A loop-borne tryptophan stood out among the residues of the binding site on UPF0146 protein DRO57_05165, from unclassified Candidatus Bathyarchaeota. The target shown here, possibly one domain of that protein, was paired with an 87-residue helical minibinder.

Target: MTTTREADLPMPLLDADDLADFIASRYRYASKIVEVGVGFQFDTALALKRKRPELRLVVVDKNPESVEEARRLGLEAYVDDVWNPDMNIYRGSSLIYSVRPPPELLEPIHRIAKAVGCSLLIRPLSGEYLSLPDETKWLRITHGRARLLLYPQR

Starting binder: DDALDAFLVKMARKQAKKQEKKADKLEKKFGGDPLFRRYLRPFRRIAKRFRRLLKKAGDDPKGRKAILAIAHRLRRVFEYIVEYFGN

This is the structural model for those sequences.
Amino acid sequence: MTTTREADLPMPLLDADDLADFIASRYRYASKIVEVGVGFQFDTALALKRKRPELRLVVVDKNPESVEEARRLGLEAYVDDVWNPDMNIYRGSSLIYSVRPPPELLEPIHRIAKAVGCSLLIRPLSGEYLSLPDETKWLRITHGRARLLLYPQR
Amino acid sequence: DDALDAFLVKMARKQAKKQEKKADKLEKKFGGDPLFRRYLRPFRRIAKRFRRLLKKAGDDPKGRKAILAIAHRLRRVFEYIVEYFGN
Repeated sequence: MTTTREADLPMPLLDADDLADFIASRYRYASKIVEVGVGFQFDTALALKRKRPELRLVVVDKNPESVEEARRLGLEAYVDDVWNPDMNIYRGSSLIYSVRPPPELLEPIHRIAKAVGCSLLIRPLSGEYLSLPDETKWLRITHGRARLLLYPQR
Repeated sequence: DDALDAFLVKMARKQAKKQEKKADKLEKKFGGDPLFRRYLRPFRRIAKRFRRLLKKAGDDPKGRKAILAIAHRLRRVFEYIVEYFGN
């Protein structure tokens, strides 16, 4: 069985700084933002925290080992399953974002964002098709290297 | 619940097949690259364990939880392969 430390492969997310720049600029007045499905890739969250130290940034994953590592790095993190979410984690956020979410999780993440009344930003895995709920409302954004899908707040 | 886990296992099976096919294509192009092999090796090992556990325990609720954990790890390694070699 492969250990969790294999997820520590030292591979930066190449567009993490561009993604963090976009979020920091577009949501510069946000008091709370949540990343769903952080896994062991913390580049975006750490970059965003550096750019906006006053922002309450929360990261979420269903794997407790991911959350433990996020906390070790100084991030506010919670274990949560988007199919059975603790809405207190998300309430009051201006943005939920997810980097490379598995396609089957897009629908439950979208439901959380709608229930909270916030925007949803997706950085998809390169070359992976995503079936977008409410397709016509999504905006395609390019910011630097980052190619993003935004479901805006109503 | 058990119905949701069964659905997620079905999706994980479909995704793992797509991931293995993509890895096969990339191996034809990058199989000689040491960095690629560094990620491909654990990917193949995890994919094999996924297929074995699916056969052995796919209908067992406890087995489904274990299958989903392995599928999660498989996707994480796949992400590194695709992000660095897939463009």

All structures and outcomes were computed rather than measured, and each effect came from comparing modelled interfaces. The binder's first helix lay against that tryptophan, target Trp83, and its third helix ran along loops bearing target Met11, Arg100 and Leu125. Every round modified the incumbent, the best design up to that point. Substitutions always refer to the binder.

Round 1 introduced Phe7Leu + Tyr39Lys + Val82His. Phe7 had rested on target Trp83, Tyr39 on target Leu9 and Met11, and Val82 on target Leu125. The variant was flagged as probably a looser binder than the incumbent. Lys39 retained only Met11, the other new residues made no lasting contact, and the repositioned binder also drew its Leu8 away from Trp83. Reduced nonpolar coverage was a plausible cause.

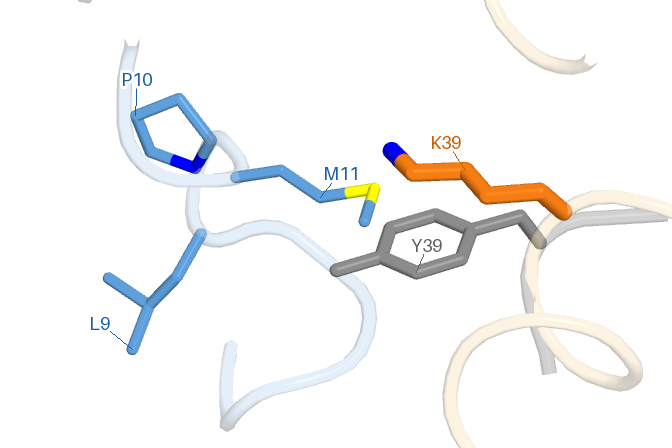
Tyr39Lys is shown beside target Leu9, Pro10 and Met11, with the old side chain gray, the new one orange and target residues blue. In every panel, a dashed line is a polar contact in that particular model; the text goes by what most predictions agree on, which may be fewer bonds.

Round 2 tested Ala57Phe + Phe78Gln + Glu79Ile. Ala57 had no stable target contact, Phe78 lay on target Leu125, and Glu79 touched Leu125 and formed a salt bridge with target Arg100. With these substitutions, the incumbent was predicted to be roughly matched, and it was retained. Phe57 stayed off the target, Gln78 only grazed Leu125, and binder Arg76 lost its salt bridge to target Asp61. Ile79 still contacted Arg100 and Leu125, suggesting that hydrocarbon could stand in for the charge there.

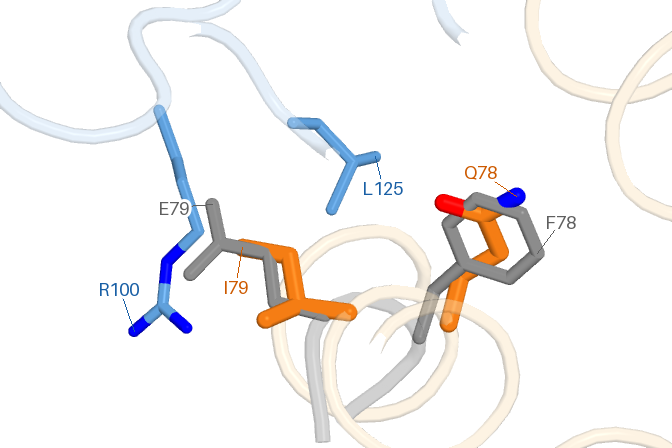
Glu79Ile and Phe78Gln are shown with target Arg100 and Leu125.

Round 3 combined Glu79Phe + Glu83Leu. Both glutamates had contacted target Arg100 and Leu125, and Glu83 also paired with target Arg123 and hydrogen-bonded to the backbone of target Ser126. The variant was expected to bind far less tightly. It could not be placed reliably, perhaps because neither acid remained to balance the arginines.

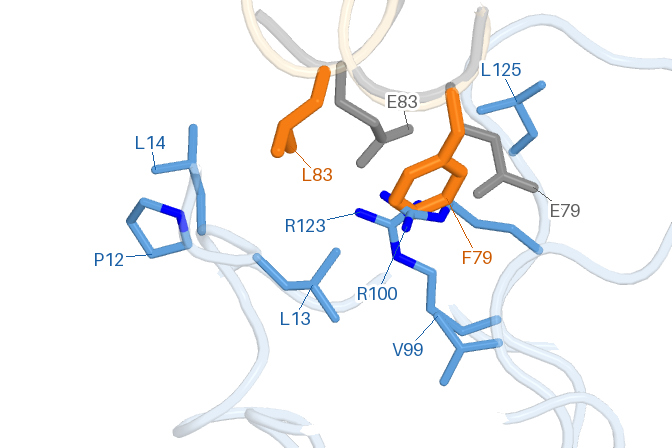
Glu83Leu and Glu79Phe are laid onto the earlier design's pose near target Arg100, Arg123 and Leu125.

Round 4 made Pro42Arg + Glu79Ala, replacing a proline with no lasting target contact and the glutamate paired with target Arg100. With both in place, modelled binding fell. The binder adopted a different orientation, in which Arg42 found no partner and Ala79 touched only target Leu125. Alanine may have been too short to reach Arg100.

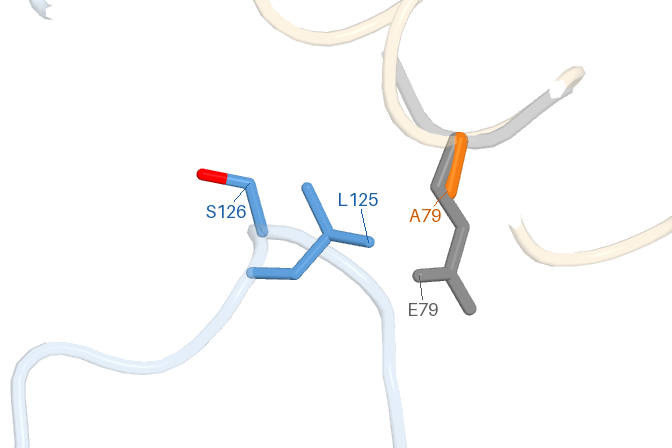
Glu79Ala is shown near target Leu125 and Ser126, with the old binder laid onto the new pose.

Round 5 tested Arg45Gln + Val82Leu. Arg45 had no persistent partner, whereas Val82 sat against target Leu125. The pair was flagged as probably much looser than the incumbent. No dependable binding geometry emerged. Leucine might have crowded Leu125, but the contacts did not explain so large a loss.

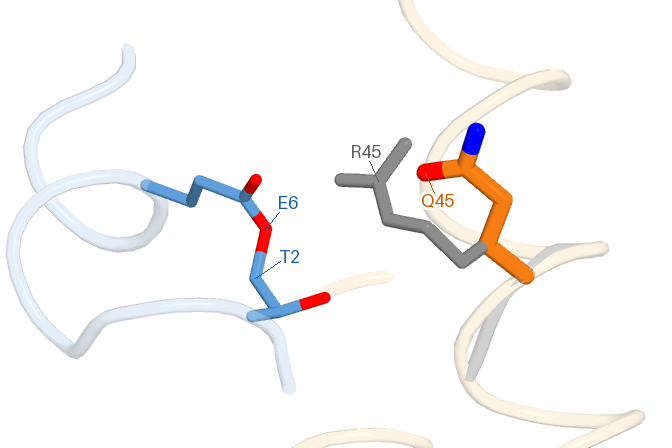
Arg45Gln is laid onto the earlier design's pose near target Thr2 and Glu6.

Round 6 introduced Phe7Ile + Arg49Gln + Glu83His. The original residues had met target Trp83, target Met1 and the target's Arg100 and Arg123, respectively. The incumbent was predicted to remain by far the better binder. The variant's placement was uncertain, possibly reflecting loss of the ring beside Trp83, the acid beside the arginines, or both.

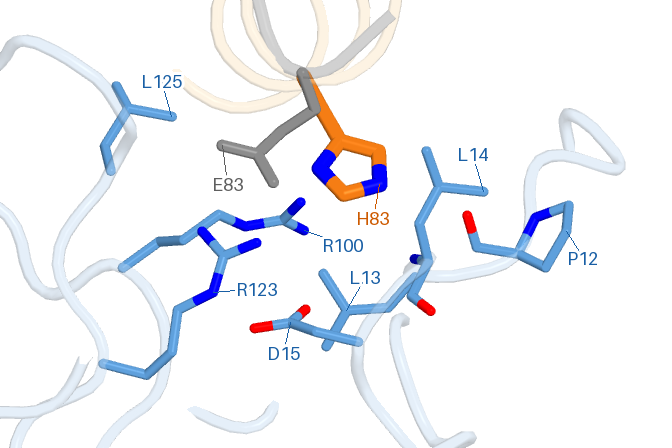
Glu83His is laid onto the earlier design's pose near target Asp15, Arg100, Arg123 and Leu125.

Round 7 combined Arg49Tyr + Glu79Lys + Tyr84Ala. Arg49 had touched target Met1, Glu79 had paired with target Arg100, and Tyr84 had covered target Met11 and Pro12, hydrogen-bonding to the latter's backbone. Binding was expected to be much weaker. Tyr49 was disengaged, Ala84 kept only Pro12, and Lys79 left Arg100 for the backbone of target Gly127, consistent with charge repulsion. Binder Arg76 gained polar contacts as the complex rearranged, but binder Leu4 and Leu8 left target Trp83.

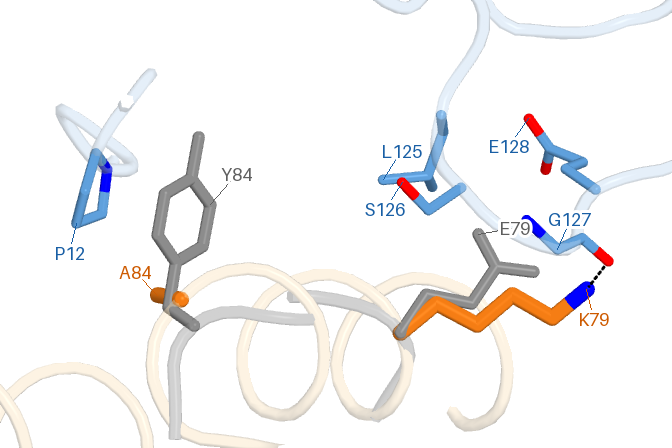
Glu79Lys and Tyr84Ala are shown with target Pro12, Leu125 and Gly127, with the old binder laid onto the new pose.

Round 8 made Asp33Asn + Arg38Lys + Glu79Ile. Asp33 had no stable target contact, Arg38 brushed target Leu9, and Glu79 lay against target Arg100 and Leu125. With these in place, predicted binding rose, and the variant became the incumbent. Neither Asn33 nor Lys38 engaged the target, and the binder moved, breaking its Arg76 salt bridge to target Asp61. Ile79 plausibly suited Leu125 and the aliphatic stem of Arg100, although it had brought no net gain in round 2 and could not be credited alone.

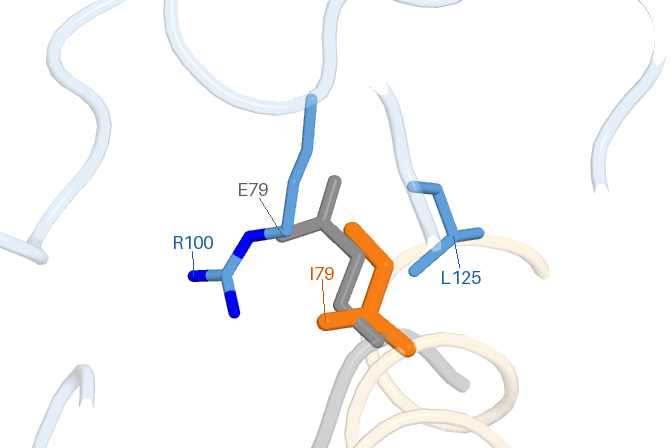
Glu79Ile is shown with target Arg100 and Leu125.

Round 9 tested Leu8Val + Glu83Met. Leu8 had leaned on target Trp83, and Glu83 had bridged target Arg100 and Arg123. The variant was flagged as probably far looser than the incumbent. Its position on the target was unresolved. Valine offered less reach, and methionine presumably left both arginines without an acid, since position 79 was now neutral.

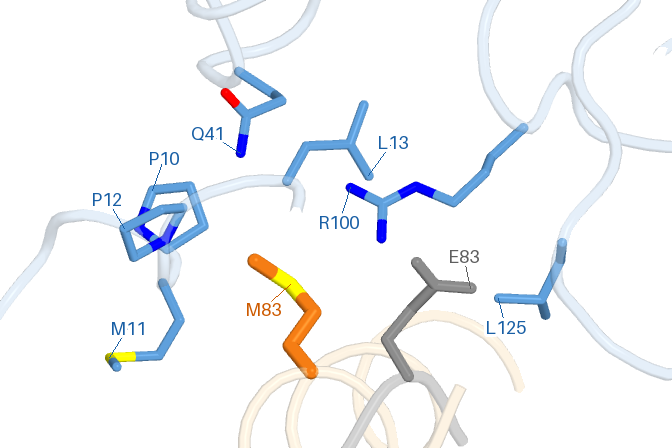
Glu83Met is shown near target Pro12, Arg100 and Leu125.

Round 10 introduced Phe7Glu + Met11Trp + Tyr80Gln. Phe7 had contacted target Trp83, binder Met11 had touched target Glu104, and Tyr80 had lain on the target's own Met11. The incumbent was predicted to stay well ahead. Trp11 spread across target Pro103, Glu104, Tyr129 and Ser131, and Gln80 kept target Met11, but binder Glu7 and Leu8 were both off Trp83. The first helix had apparently traded a nonpolar anchor for less useful contacts.

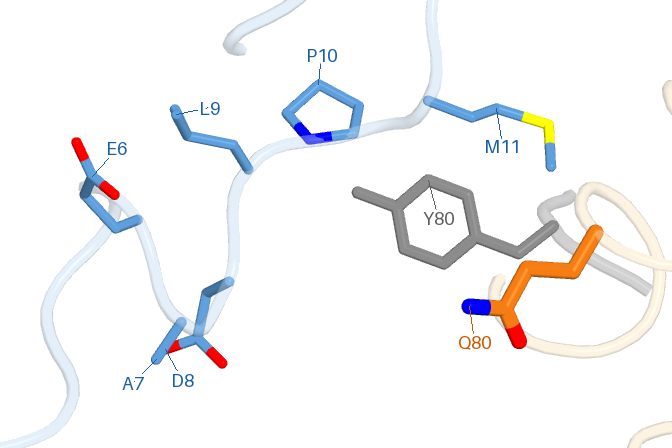
Tyr80Gln is shown beside the target segment from Glu6 to Met11.

Round 11 combined Met11Gln + Arg76Gln. Binder Met11 had adjoined target Glu104, while Arg76 by then only skimmed target Phe40. The variant was expected to bind more tightly and became the incumbent. Gln11 stayed against Glu104, and Gln76 had no consistent partner. An amide may have suited the acidic neighbour better than methionine did, but no new contact accounted for the gain.

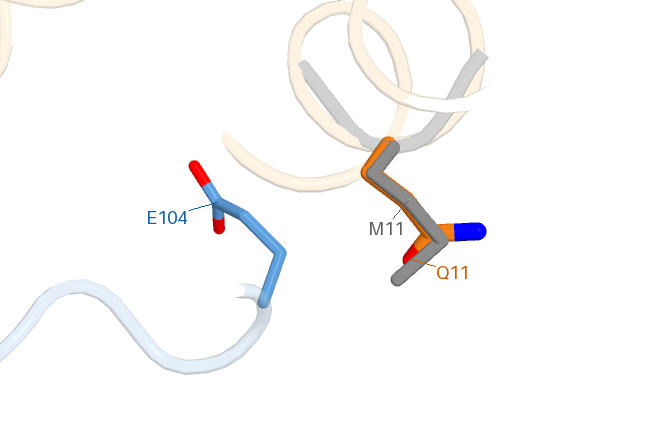
Met11Gln is shown beside target Glu104.

Round 12 made Leu4Phe + Gln76His + Ile79Val. Leu4 had rested on target Trp83, Gln76 had been free, and Ile79 had contacted target Arg100 and Leu125. With these in place, modelled binding dropped sharply. Phe4 and Val79 kept the same partners, and His76 grazed target Asp8. However, binder Leu8 lost Trp83, and binder Glu83 lost its packing against Arg100 and its hydrogen bond to target Ser126. A new backbone bond from binder Gly86 to Ser126 apparently did not make up for this displacement.

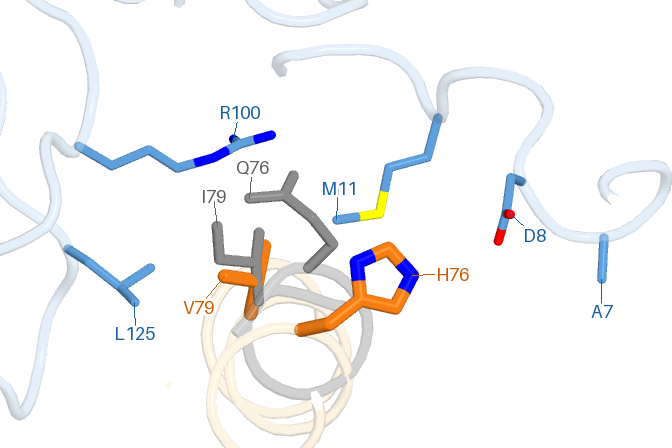
Ile79Val and Gln76His are shown with target Asp8, Met11, Arg100 and Leu125.

Round 13 tested Leu4Trp + Arg75Phe + Ile79Met. Leu4 had met target Trp83, and Ile79 target Arg100 and Leu125. Arg75 had hydrogen-bonded to the backbone of target Arg100 and Pro101, lain against Pro102 and paired with Glu128. The variant was flagged as probably much looser. No credible arrangement was found. Phenylalanine could supply neither the hydrogen bonds nor the charge of Arg75, a likely contributor.

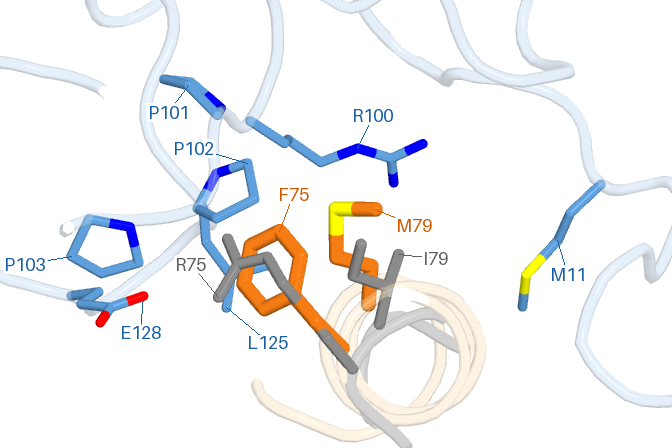
Arg75Phe and Ile79Met are shown with target Arg100, Pro101, Pro102, Leu125 and Glu128.

Round 14 introduced Gln15Arg + Lys22Val + Tyr80Ile. Gln15 had touched target Pro103, Lys22 had no lasting partner, and Tyr80 had contacted target Met11 and the backbone of target Leu9. The incumbent was predicted to be outperformed, and all three substitutions were carried forward. Arg15 formed a salt bridge with target Glu104, Val22 brushed target Gly127, and Ile80 nestled against Leu9 and Met11. As the binder resettled, its Ile79 reached target Met11 and its Tyr84 moved from Met11 to Pro12. The added charge pair and the nonpolar fit may both have helped.

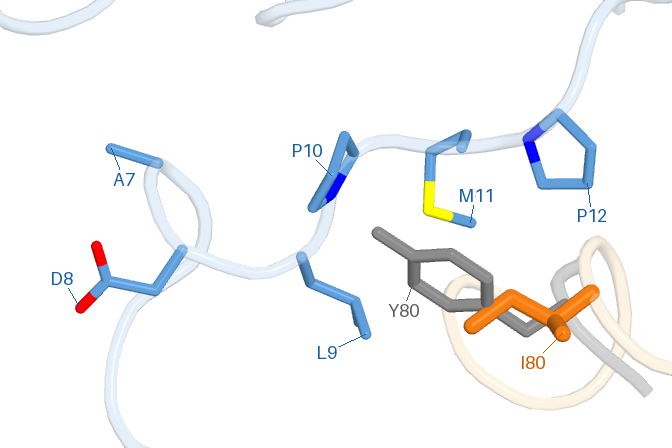
Tyr80Ile is shown with target Leu9, Met11 and Pro12.

Round 15 combined Arg75Tyr + Ile79Phe. Arg75 had linked the target's Arg100 and Pro101 backbone to Glu128, and Ile79 had touched target Met11, Arg100 and Leu125. The variant was expected to bind far less tightly. It had no well-defined placement, plausibly because tyrosine could not reproduce the arginine's polar network or phenylalanine was too bulky.

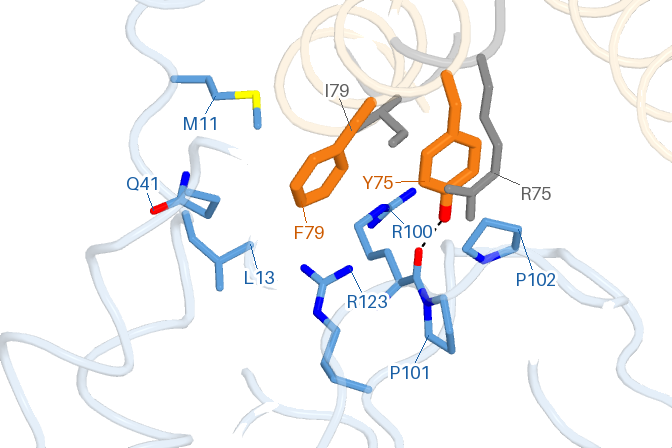
Arg75Tyr and Ile79Phe are shown near target Met11, Arg100, Pro101 and Pro102.

Round 16 made Gln11Glu + Ile80Val + Glu83Lys. Gln11 had adjoined target Glu104, Ile80 had covered target Leu9 and Met11, and Glu83 had paired with target Arg100 and Arg123 despite lying near target Asp15. With these in place, predicted binding fell steeply. The complex could not be modelled with confidence. Glu11 and Lys83 would each have faced like charges, making repulsion a reasonable explanation.

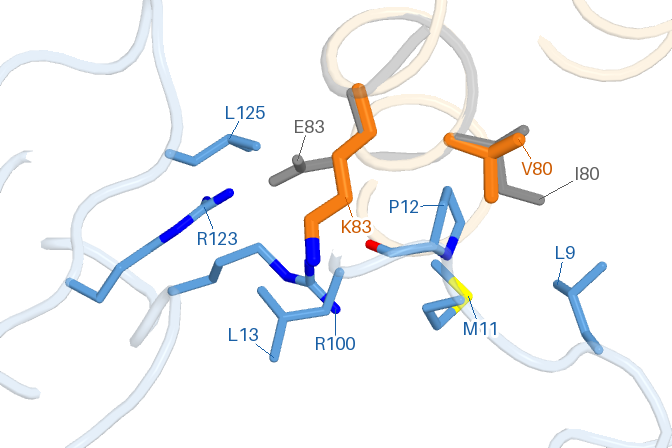
Glu83Lys and Ile80Val are laid onto the earlier design's pose near target Leu9, Met11, Arg100 and Arg123.

The best design overall came from round 14 and carried Met11Gln + Gln15Arg + Lys22Val + Asp33Asn + Arg38Lys + Arg76Gln + Glu79Ile + Tyr80Ile. It was predicted to bind far better than the starting design. In its confidently modelled interface, binder His72 also hydrogen-bonded to target Glu6, and binder Gln76 touched target Met11.

Final binder: DDALDAFLVKQARKRAKKQEKVADKLEKKFGGNPLFRKYLRPFRRIAKRFRRLLKKAGDDPKGRKAILAIAHRLRQVFIIIVEYFGN

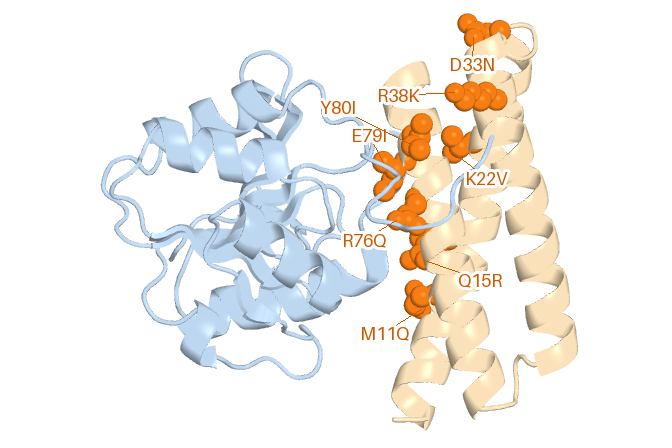
The whole final complex is shown with the target pale blue, the binder pale orange and side chains differing from the start as orange spheres.

Although no substitution was tested alone, the predictions favored two charged anchors on the binder's third helix: Arg75, addressing the target's Arg100 and Pro101 backbone and Glu128, and Glu83, facing target Arg100 and Arg123. Every variant that replaced either lost its defined placement. Around them, the predictions favored nonpolar side chains of suitable size, with Ile79 against target Met11, Arg100 and Leu125, Ile80 against Leu9 and Met11, Val82 against Leu125, and Tyr84 against Pro12. On the first helix, they favored Leu4, Phe7 and Leu8 around target Trp83, with polar Gln11 and cationic Arg15 beside target Glu104. They disfavored combinations that put aromatic rings at binder positions 75 or 79, shortened Ile79, enlarged Val82, brought like charges together or pulled the first helix away from the target's tryptophan.